# Swapping residues in a minibinder for a GyrI-like protein

The target is a GyrI-like domain-containing protein from Actinomycetes.

Target sequence: MSDAGAMTRPELTTITAVDTAVVRGVVPTSDLPSFFDRSFAALGAQMAHLGVTPTGPAFAYYSSAPGTVTHLEVGFPVDGRVEGGEQGGDVVASRLPGGRVATAVHQGGYEGLGQSWLRLLEWVAQQGLSPAPGYWEVYLTEPTPGGDPATHRTALYLHLPG

Starting binder: NSSSAYEKLYEEVKEILYEAIKRGDLIEGVREVRELFEEYDPDGPYGMIIFFSAFFEVEDELR

Backbone model:
């Protein structure tokens, strides 16, 4: 099965850092589905409490970690910094990095996502570049119950050395 | 079970990337992992989590 048509042509570009409201995790990778569920529940409740509105789609940012432990931030871009700490609960202010990235859009469900990432990485290596720490996925389509996964779009961002 | 399968796949990816980075051929290393993932077909985003975790661990080991 080929997923070559499931990803747009990769691009190199420079982006501006973006303020975010996130839940941070350092979790066993096997626990990621549970972490995502808890995080989006917390974000929904706590951003409303803080008076903060998303300015774009949800994302997951992965900083990197050796072994089976995953360091990530799950959240939304926002305009301005959220109030962190006790009053914000688990939701804290963070940023998606600016600078040089490789990017592409994956069309389809989760089954092809890993292959799209690997095609992007291969393309980056073909440009003579190596990944820097930091990569993230932006979930361009909001999942719906009973929705067709083939219609999902996920933007992929790979941080590159500056 | 799925945790054990994840760990086995992680170690296989590490081994591929270690040899590829050591010989200076990241392109081939990425292709080998892609072939491995076609066989094992890890769920959703887990393939890339495995890849990047292994990649940066191997880079740290080879510094």
């Amino acid at each position: 099965m080929s997923d070559a048509g499931a990803m747009t042509r990769p691009e190199l570009t420079t982006i501006t850092a973006v303020d975010t409201a996130v839940v941070r995790g350092v979790v066993p990778t096997s626990d990621l589905p549970s972490f995502f569920d808890r995080s989006f529940a917390a974000l929904g409740a706590q951003m409303a409490h803080l008076g903060v509105t998303p300015t774009g789609p949800a994302f997951a940012y992965y900083s990197s970690a050796p072994g089976t432990v995953t360091h990530l931030e799950v959240g939304f871009p926002v305009d301005g910094r959220v109030e962190g700490g006790e009053q914000g609960g688990d939701v804290v202010a963070s940023r998606l990095p600016g600078g040089r990235v490789a990017t592409a859009v994956h069309q389809g469900g989760y089954e092809g996502l890993g292959q799209s990432w690997l095609r992007l990485l291969e393309w980056v290596a073909q440009q003579g570049l190596s990944p820097a720490p930091g990569y993230w996925e932006v979930y361009l389509t909001e999942p719906t119950p009973g929705g067709d996964p083939a219609t999902h779009r996920t933007a992929l961002y790979l941080h590159l050395p500056g | 079970n799925s945790s054990s399968a994840y760990e086995k796949l992680y170690e296989e990816v590490k081994e591929i990337l270690y040899e590829a980075i050591k010989r200076g051929d990241l392109i081939e290393g990425v292709r080998e992992v892609r072939e491995l993932f076609e066989e094992y077909d890890p769920d959703g985003p887990y393939g890339m989590i495995i890849f990047f975790s292994a990649f940066f661990e191997v880079e740290d080991e080879l510094r």

All structures and outcomes here are computed rather than measured, so real binding may differ.

## 1. I27L

Problem: Ile27, in the binder's second helix, rests against the target's Ala125 and Gln126. What does I27L do?

Solution: The mutant is superior by the score and becomes the working design. Leu27 keeps those partners and adds target Glu122, while binder Ile49 gains target Thr70. Leucine branches farther from the backbone, which may fit it better against this target helix.

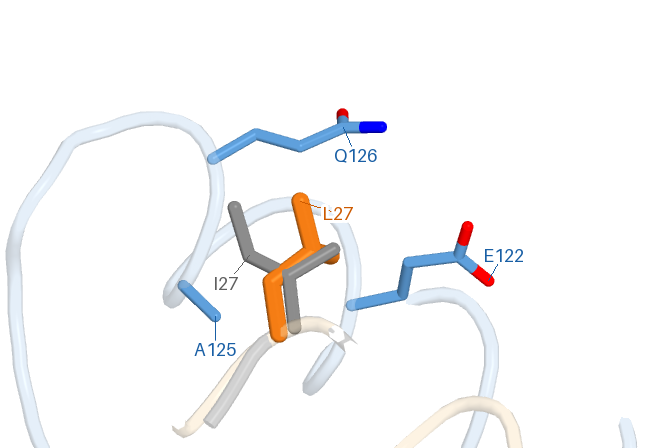
I27L beside target Glu122, Ala125 and Gln126, with the old side chain gray, the new one orange and target residues blue. Here and below, any dashes link polar atoms that lie close in one sampled model; the text follows the consensus of the predictions, so the two can differ.

## 2. F55Y and F56L

Problem: In the binder's third helix, Phe55 touches target Pro131, and Phe56 covers Ser64, Pro131, Ala132 and Pro133. How do F55Y and F56L fare together?

Solution: The pair is computed to be unfavorable and is dropped. Tyr55 still meets Pro131, but Leu56 retains only Ser64 and Pro133. Thinner coverage of this proline-rich loop may contribute, though neither swap is isolated.

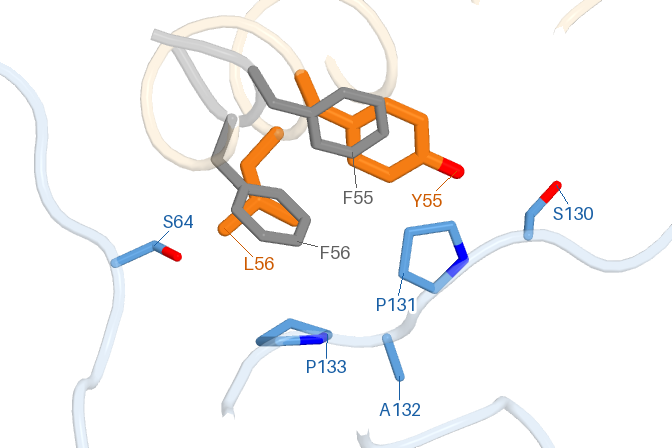
F55Y and F56L near target Ser64, Pro131, Ala132 and Pro133.

## 3. G47I and E57D

Problem: In the third helix, binder Gly47 has no lasting target contact, and Glu57 grazes target Pro66 and Gly67. What follows from G47I with E57D?

Solution: This mutant is predicted to boost binding, and both swaps stay. Ile47 settles against target Gly114 and Leu118, while Asp57 makes no steady contact. Nonpolar bulk probably fills space left open by the two facing glycines, although Asp57 could also contribute.

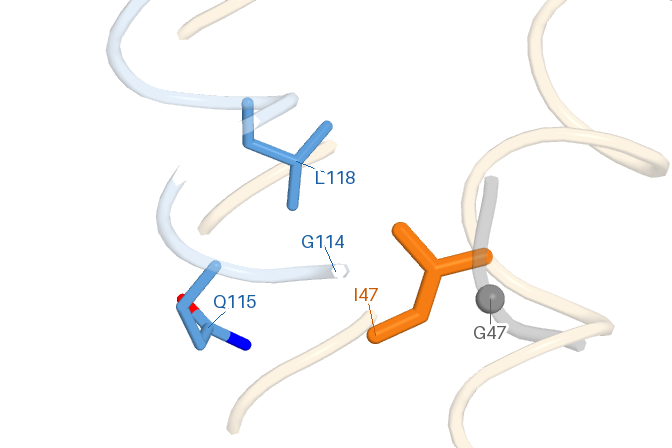
G47I beside target Gly114, Gln115 and Leu118.

## 4. R31K and I49D

Problem: Binder Arg31 forms a salt bridge with target Glu122, and Ile49 lies against Thr29, Thr68 and Thr70. What is the effect of R31K with I49D?

Solution: The mutant is about level by the score, so the working design stands. Lys31 touches Glu122 without the bridge, and Asp49 only brushes the threonines and their neighbors. The contacts do not explain why these losses cost so little.

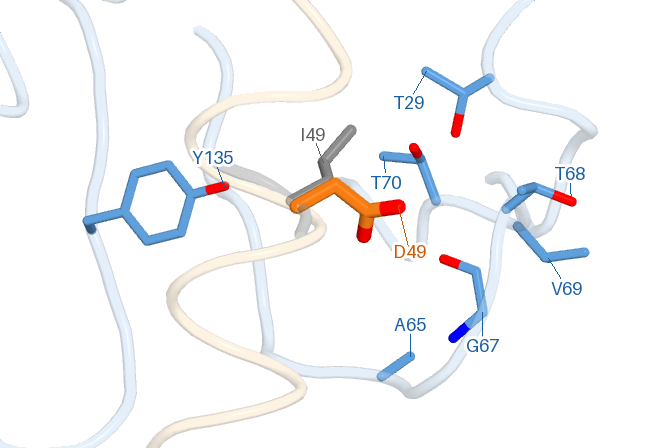
I49D near target Thr29, Thr68, Thr70 and Tyr135.

## 5. F51Q and F52W

Problem: In the third helix, binder Phe51 meets target Leu121, and Phe52 nestles among Leu121, Pro131, Tyr135 and Leu158. What happens with F51Q and F52W?

Solution: Together they are predicted to diminish binding sharply and are rejected. The mutant cannot be placed reliably on the target, so its contacts are unknown. Polar glutamine may suit this greasy patch poorly, or tryptophan may be too bulky.

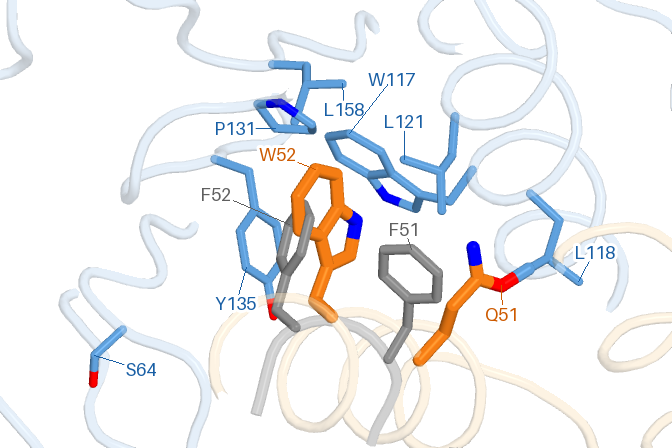
F51Q and F52W with target Leu121, Pro131, Tyr135 and Leu158.

## 6. L26F and F56N

Problem: Binder Leu26, in the second helix, touches target Ala125 and Ser130, while Phe56 spans Ser64 and Pro131 through Pro133. How do L26F and F56N compare?

Solution: Predicted binding is essentially unchanged, and neither swap is kept. Phe26 extends to Pro131, whereas Asn56 merely skims Ser64. A gain on one side of the loop may offset a loss on the other.

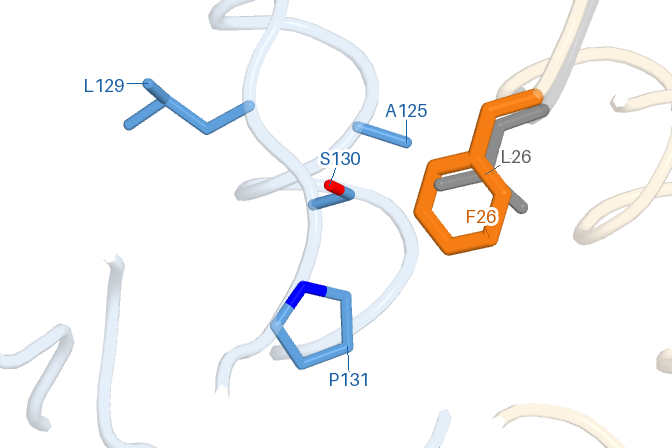
L26F beside target Ala125, Ser130 and Pro131.

## 7. S3Q and S53R

Problem: Binder Ser3, in the first helix, has no steady target contact. Ser53, in the third, touches target Pro66 and hydrogen-bonds to the backbone of Ala65 and Gly67. What do S3Q and S53R bring?

Solution: The mutant is computed to be favorable and becomes the working design. Arg53 lies along Ala65 and Gly67, keeping the Gly67 hydrogen bond. Binder Phe52 shifts from target Leu121, Pro131 and Leu158 toward Ser64, Pro133 and Gly134. Since Gln3 stays off the interface, arginine's combination of packing and hydrogen bonding is the likelier cause.

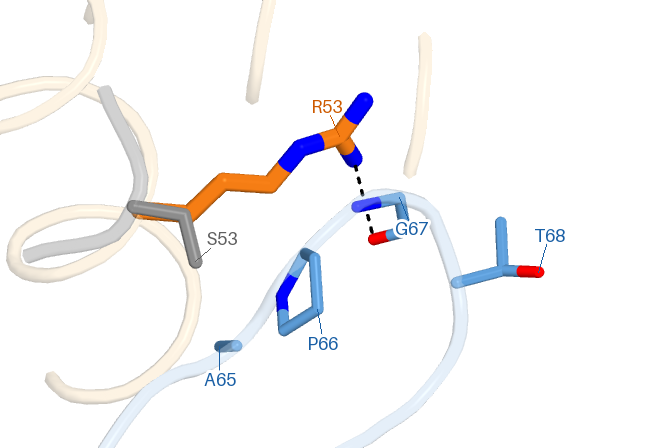
S53R along target Ala65, Pro66, Gly67 and Thr68.

## 8. E38F and P42A

Problem: Binder Glu38, in the second helix, grazes target Gln115, which also hydrogen-bonds to the backbone of the binder's loop residue Pro42. What comes of E38F with P42A?

Solution: By the score, the mutant is inferior, and it is set aside. Phe38 barely reaches Gln115, and Ala42 loses the hydrogen bond. Proline's rigidity may have positioned the loop, and the new ring finds little to cover.

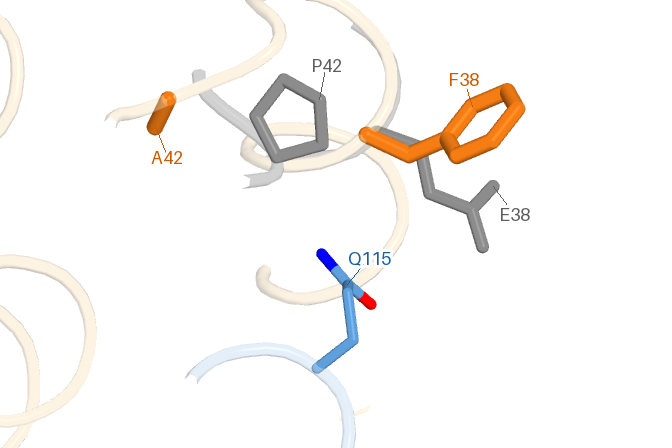
E38F and P42A near target Gln115.

## 9. L26R and F37A

Problem: In the second helix, binder Leu26 rests on target Ala125 and Ser130, and Phe37 on Leu118. How does the design respond to L26R and F37A?

Solution: The pair is computed to be strongly unfavorable and is discarded. Arg26 trades its packing for a hydrogen bond to Ser130, and Ala37 hardly touches Gln115 and Leu118. Both swaps give up nonpolar contact, which one polar bond probably cannot repay.

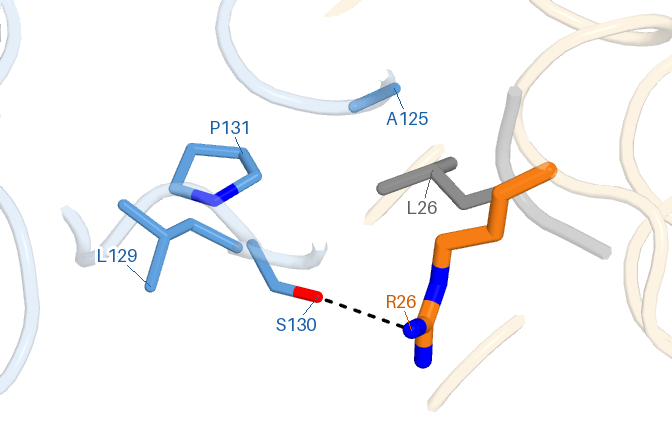
L26R near target Ala125, Ser130 and Pro131.

## 10. L27M and R53M

Problem: Binder Leu27 touches target Ala125 and Gln126, while Arg53 lines Ala65 and Gly67, bonding to the latter's backbone. What if L27M and R53M are combined?

Solution: The mutant is far inferior by the score and goes no further. Met27 keeps the same partners, but Met53 moves to target Thr68. Methionine cannot supply arginine's side-chain hydrogen bond, a plausible cause, though Met27 may share the blame.

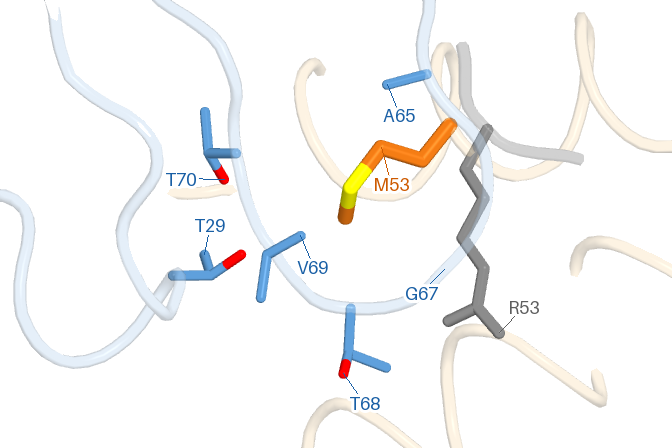
R53M near target Ala65, Gly67 and Thr68.

## 11. V30N and P42K

Problem: Binder Val30, in the second helix, sits against target Leu121 and Glu122, and Pro42's backbone bonds to Gln115. Where do V30N and P42K lead?

Solution: A steep fall in binding is predicted, so the working design stays. Asn30 replaces the packing with a hydrogen bond to Leu121's backbone, and Lys42 loses steady contact. A polar group in a nonpolar site and a looser loop could both be costly.

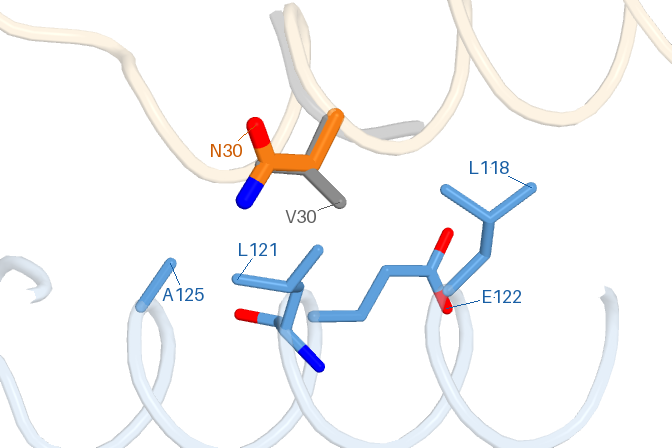
V30N beside target Leu118, Leu121, Glu122 and Ala125.

## 12. E7N and R53L

Problem: Binder Glu7, in the first helix, brushes target Thr68, and Arg53 holds Ala65 and Gly67. What results from E7N with R53L?

Solution: These swaps are predicted to diminish binding and are not retained. Asn7 loses touch, and Leu53 moves to target Thr68 and Val69 without a hydrogen bond. As with methionine, this suggests that the loop's exposed backbone prefers a polar partner.

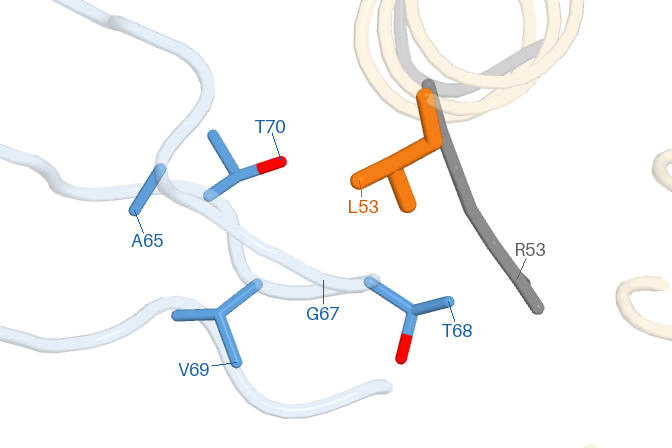
R53L near target Gly67, Thr68 and Val69.

## 13. V13A and I49L

Problem: Binder Val13, in the first helix, makes no regular target contact, while Ile49 meets target Thr29 and Tyr62. How do V13A and I49L perform?

Solution: The mutant is inferior by the score and is dropped. Leu49 keeps Tyr62 but exchanges Thr29 for Thr70, and Ala13 remains off the interface. Given that aspartate was tolerated at 49, weaker packing within the binder around Ala13 is a possible, unconfirmed explanation.

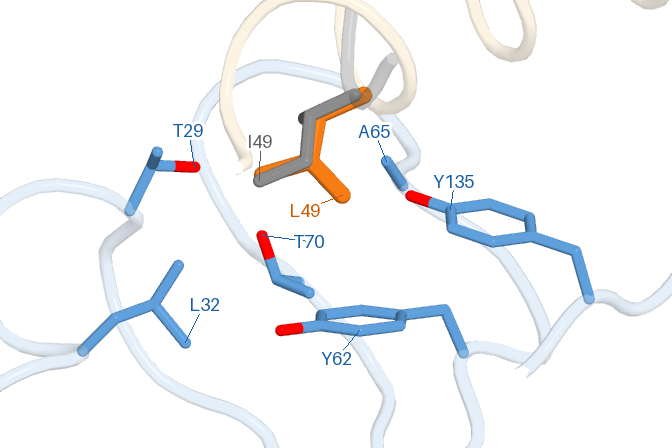
I49L among target Thr29, Tyr62 and Thr70.

## 14. R31A

Problem: Binder Arg31 leans on target Glu122 and pairs with its charge. What does R31A do alone?

Solution: The swap is computed to be unfavorable, so arginine stays. Ala31 scarcely reaches Glu122. Because the Lys31 mutant held level without a salt bridge, a long, positive side chain may matter more than the bridge itself.

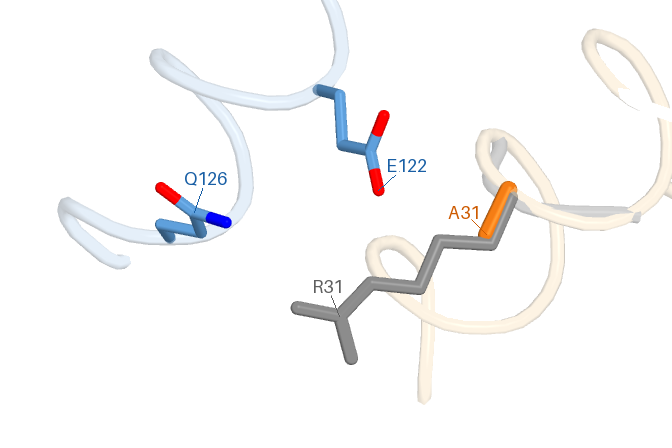
R31A facing target Glu122 and Gln126.

## 15. V30I and F52L

Problem: Binder Val30 contacts target Leu121 and Glu122, and Phe52 sits among Ser63, Ser64, Pro133, Gly134 and Tyr135. What is the outcome of V30I with F52L?

Solution: This mutant is predicted to diminish binding greatly and is rejected. Ile30 keeps valine's partners, but Leu52 touches only Pro131 and Tyr135. Leucine probably underfills the site that the flat ring occupied, though crowding by Ile30 cannot be excluded.

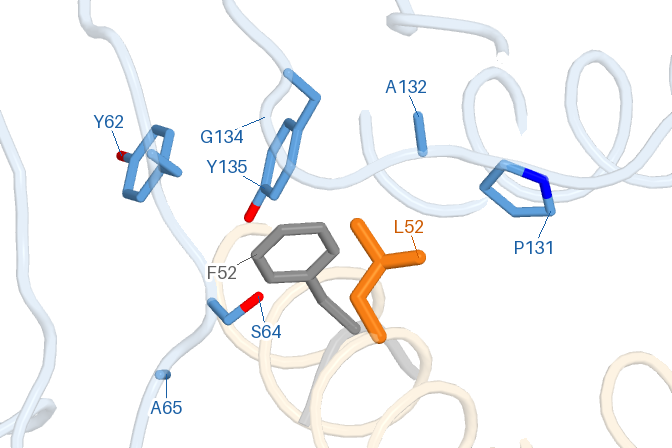
F52L among target Ser64, Pro131, Gly134 and Tyr135.

## 16. G44S and F55Y

Problem: Binder Gly44, in the loop before the third helix, lacks steady target contact, and Phe55 touches target Pro131. What do G44S and F55Y do together?

Solution: The mutant is superior by the score and becomes the working design. Tyr55 stays on Pro131 and Ser44 gains no lasting partner, so the contacts leave the gain unexplained. Serine might stiffen the loop. The result also hints that F56L was the liability in mutant 2.

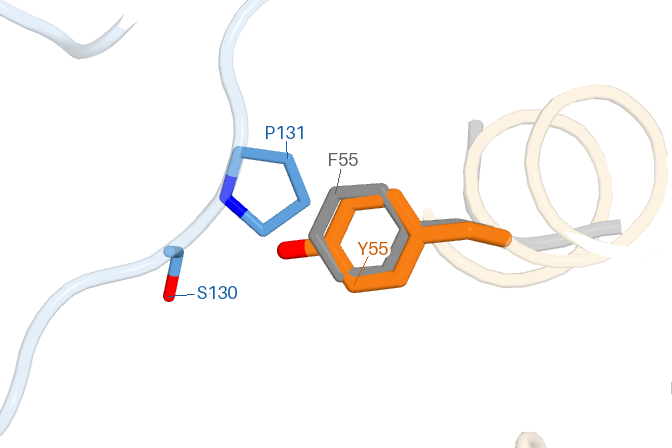
F55Y beside target Ser130 and Pro131.

## 17. D43P and Y46F

Problem: In that same binder loop, Asp43 touches target Glu111, and Tyr46 touches Thr29. What changes with D43P and Y46F?

Solution: The pair is computed to be unfavorable and is left out. Phe46 keeps Thr29, while Pro43 loses Glu111. Binder Ser44 gains backbone hydrogen bonds to target Tyr110 and Glu111, but Arg53 loses Ala65. Proline may reshape the loop at a cost, or the missing hydroxyl may matter.

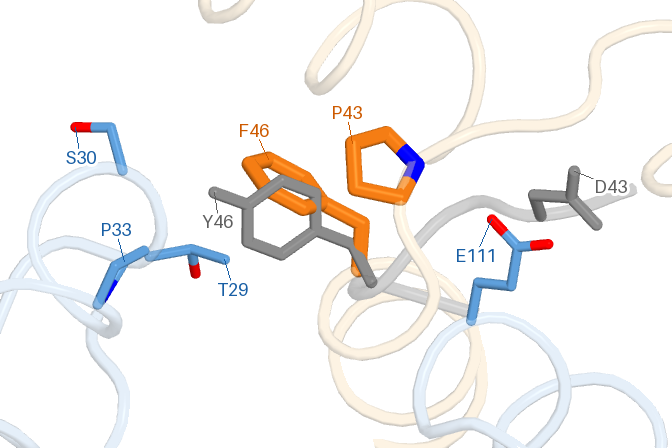
D43P and Y46F near target Thr29 and Glu111.

## What this target wants

The best design is mutant 16, which carries S3Q, I27L, G44S, G47I, S53R, F55Y and E57D. It is far superior to the start by the score, with a confidently predicted interface.

Final binder: NSQSAYEKLYEEVKEILYEAIKRGDLLEGVREVRELFEEYDPDSPYIMIIFFRAYFDVEDELR

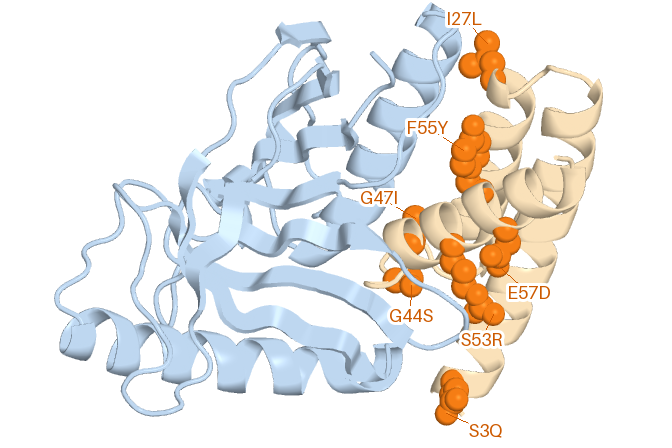
The final complex, with the target pale blue, the binder pale orange and side chains that differ from the start as orange spheres.

Along the target helix from Gly114 to Gln126, the predictions favor nonpolar binder residues: Leu26, Leu27, Val30, Ile47 and Phe51. Beside them, target Glu122 suits long, positive side chains and forms salt bridges with binder Arg31 and Arg34.

At the target's Pro131 to Tyr135 stretch, the predictions favor aromatic rings, above all binder Phe52, flanked by Tyr55 and Phe56. The target loop at Ala65 and Gly67 appears to want a hydrogen-bond donor at binder position 53, with arginine faring best.

The predictions argue against shortening binder Arg31. With less certainty, since these swaps came in pairs, they also discourage resizing Phe52, putting polar residues at 26, 30 or 51, making 53 nonpolar, and removing Phe37 or Pro42.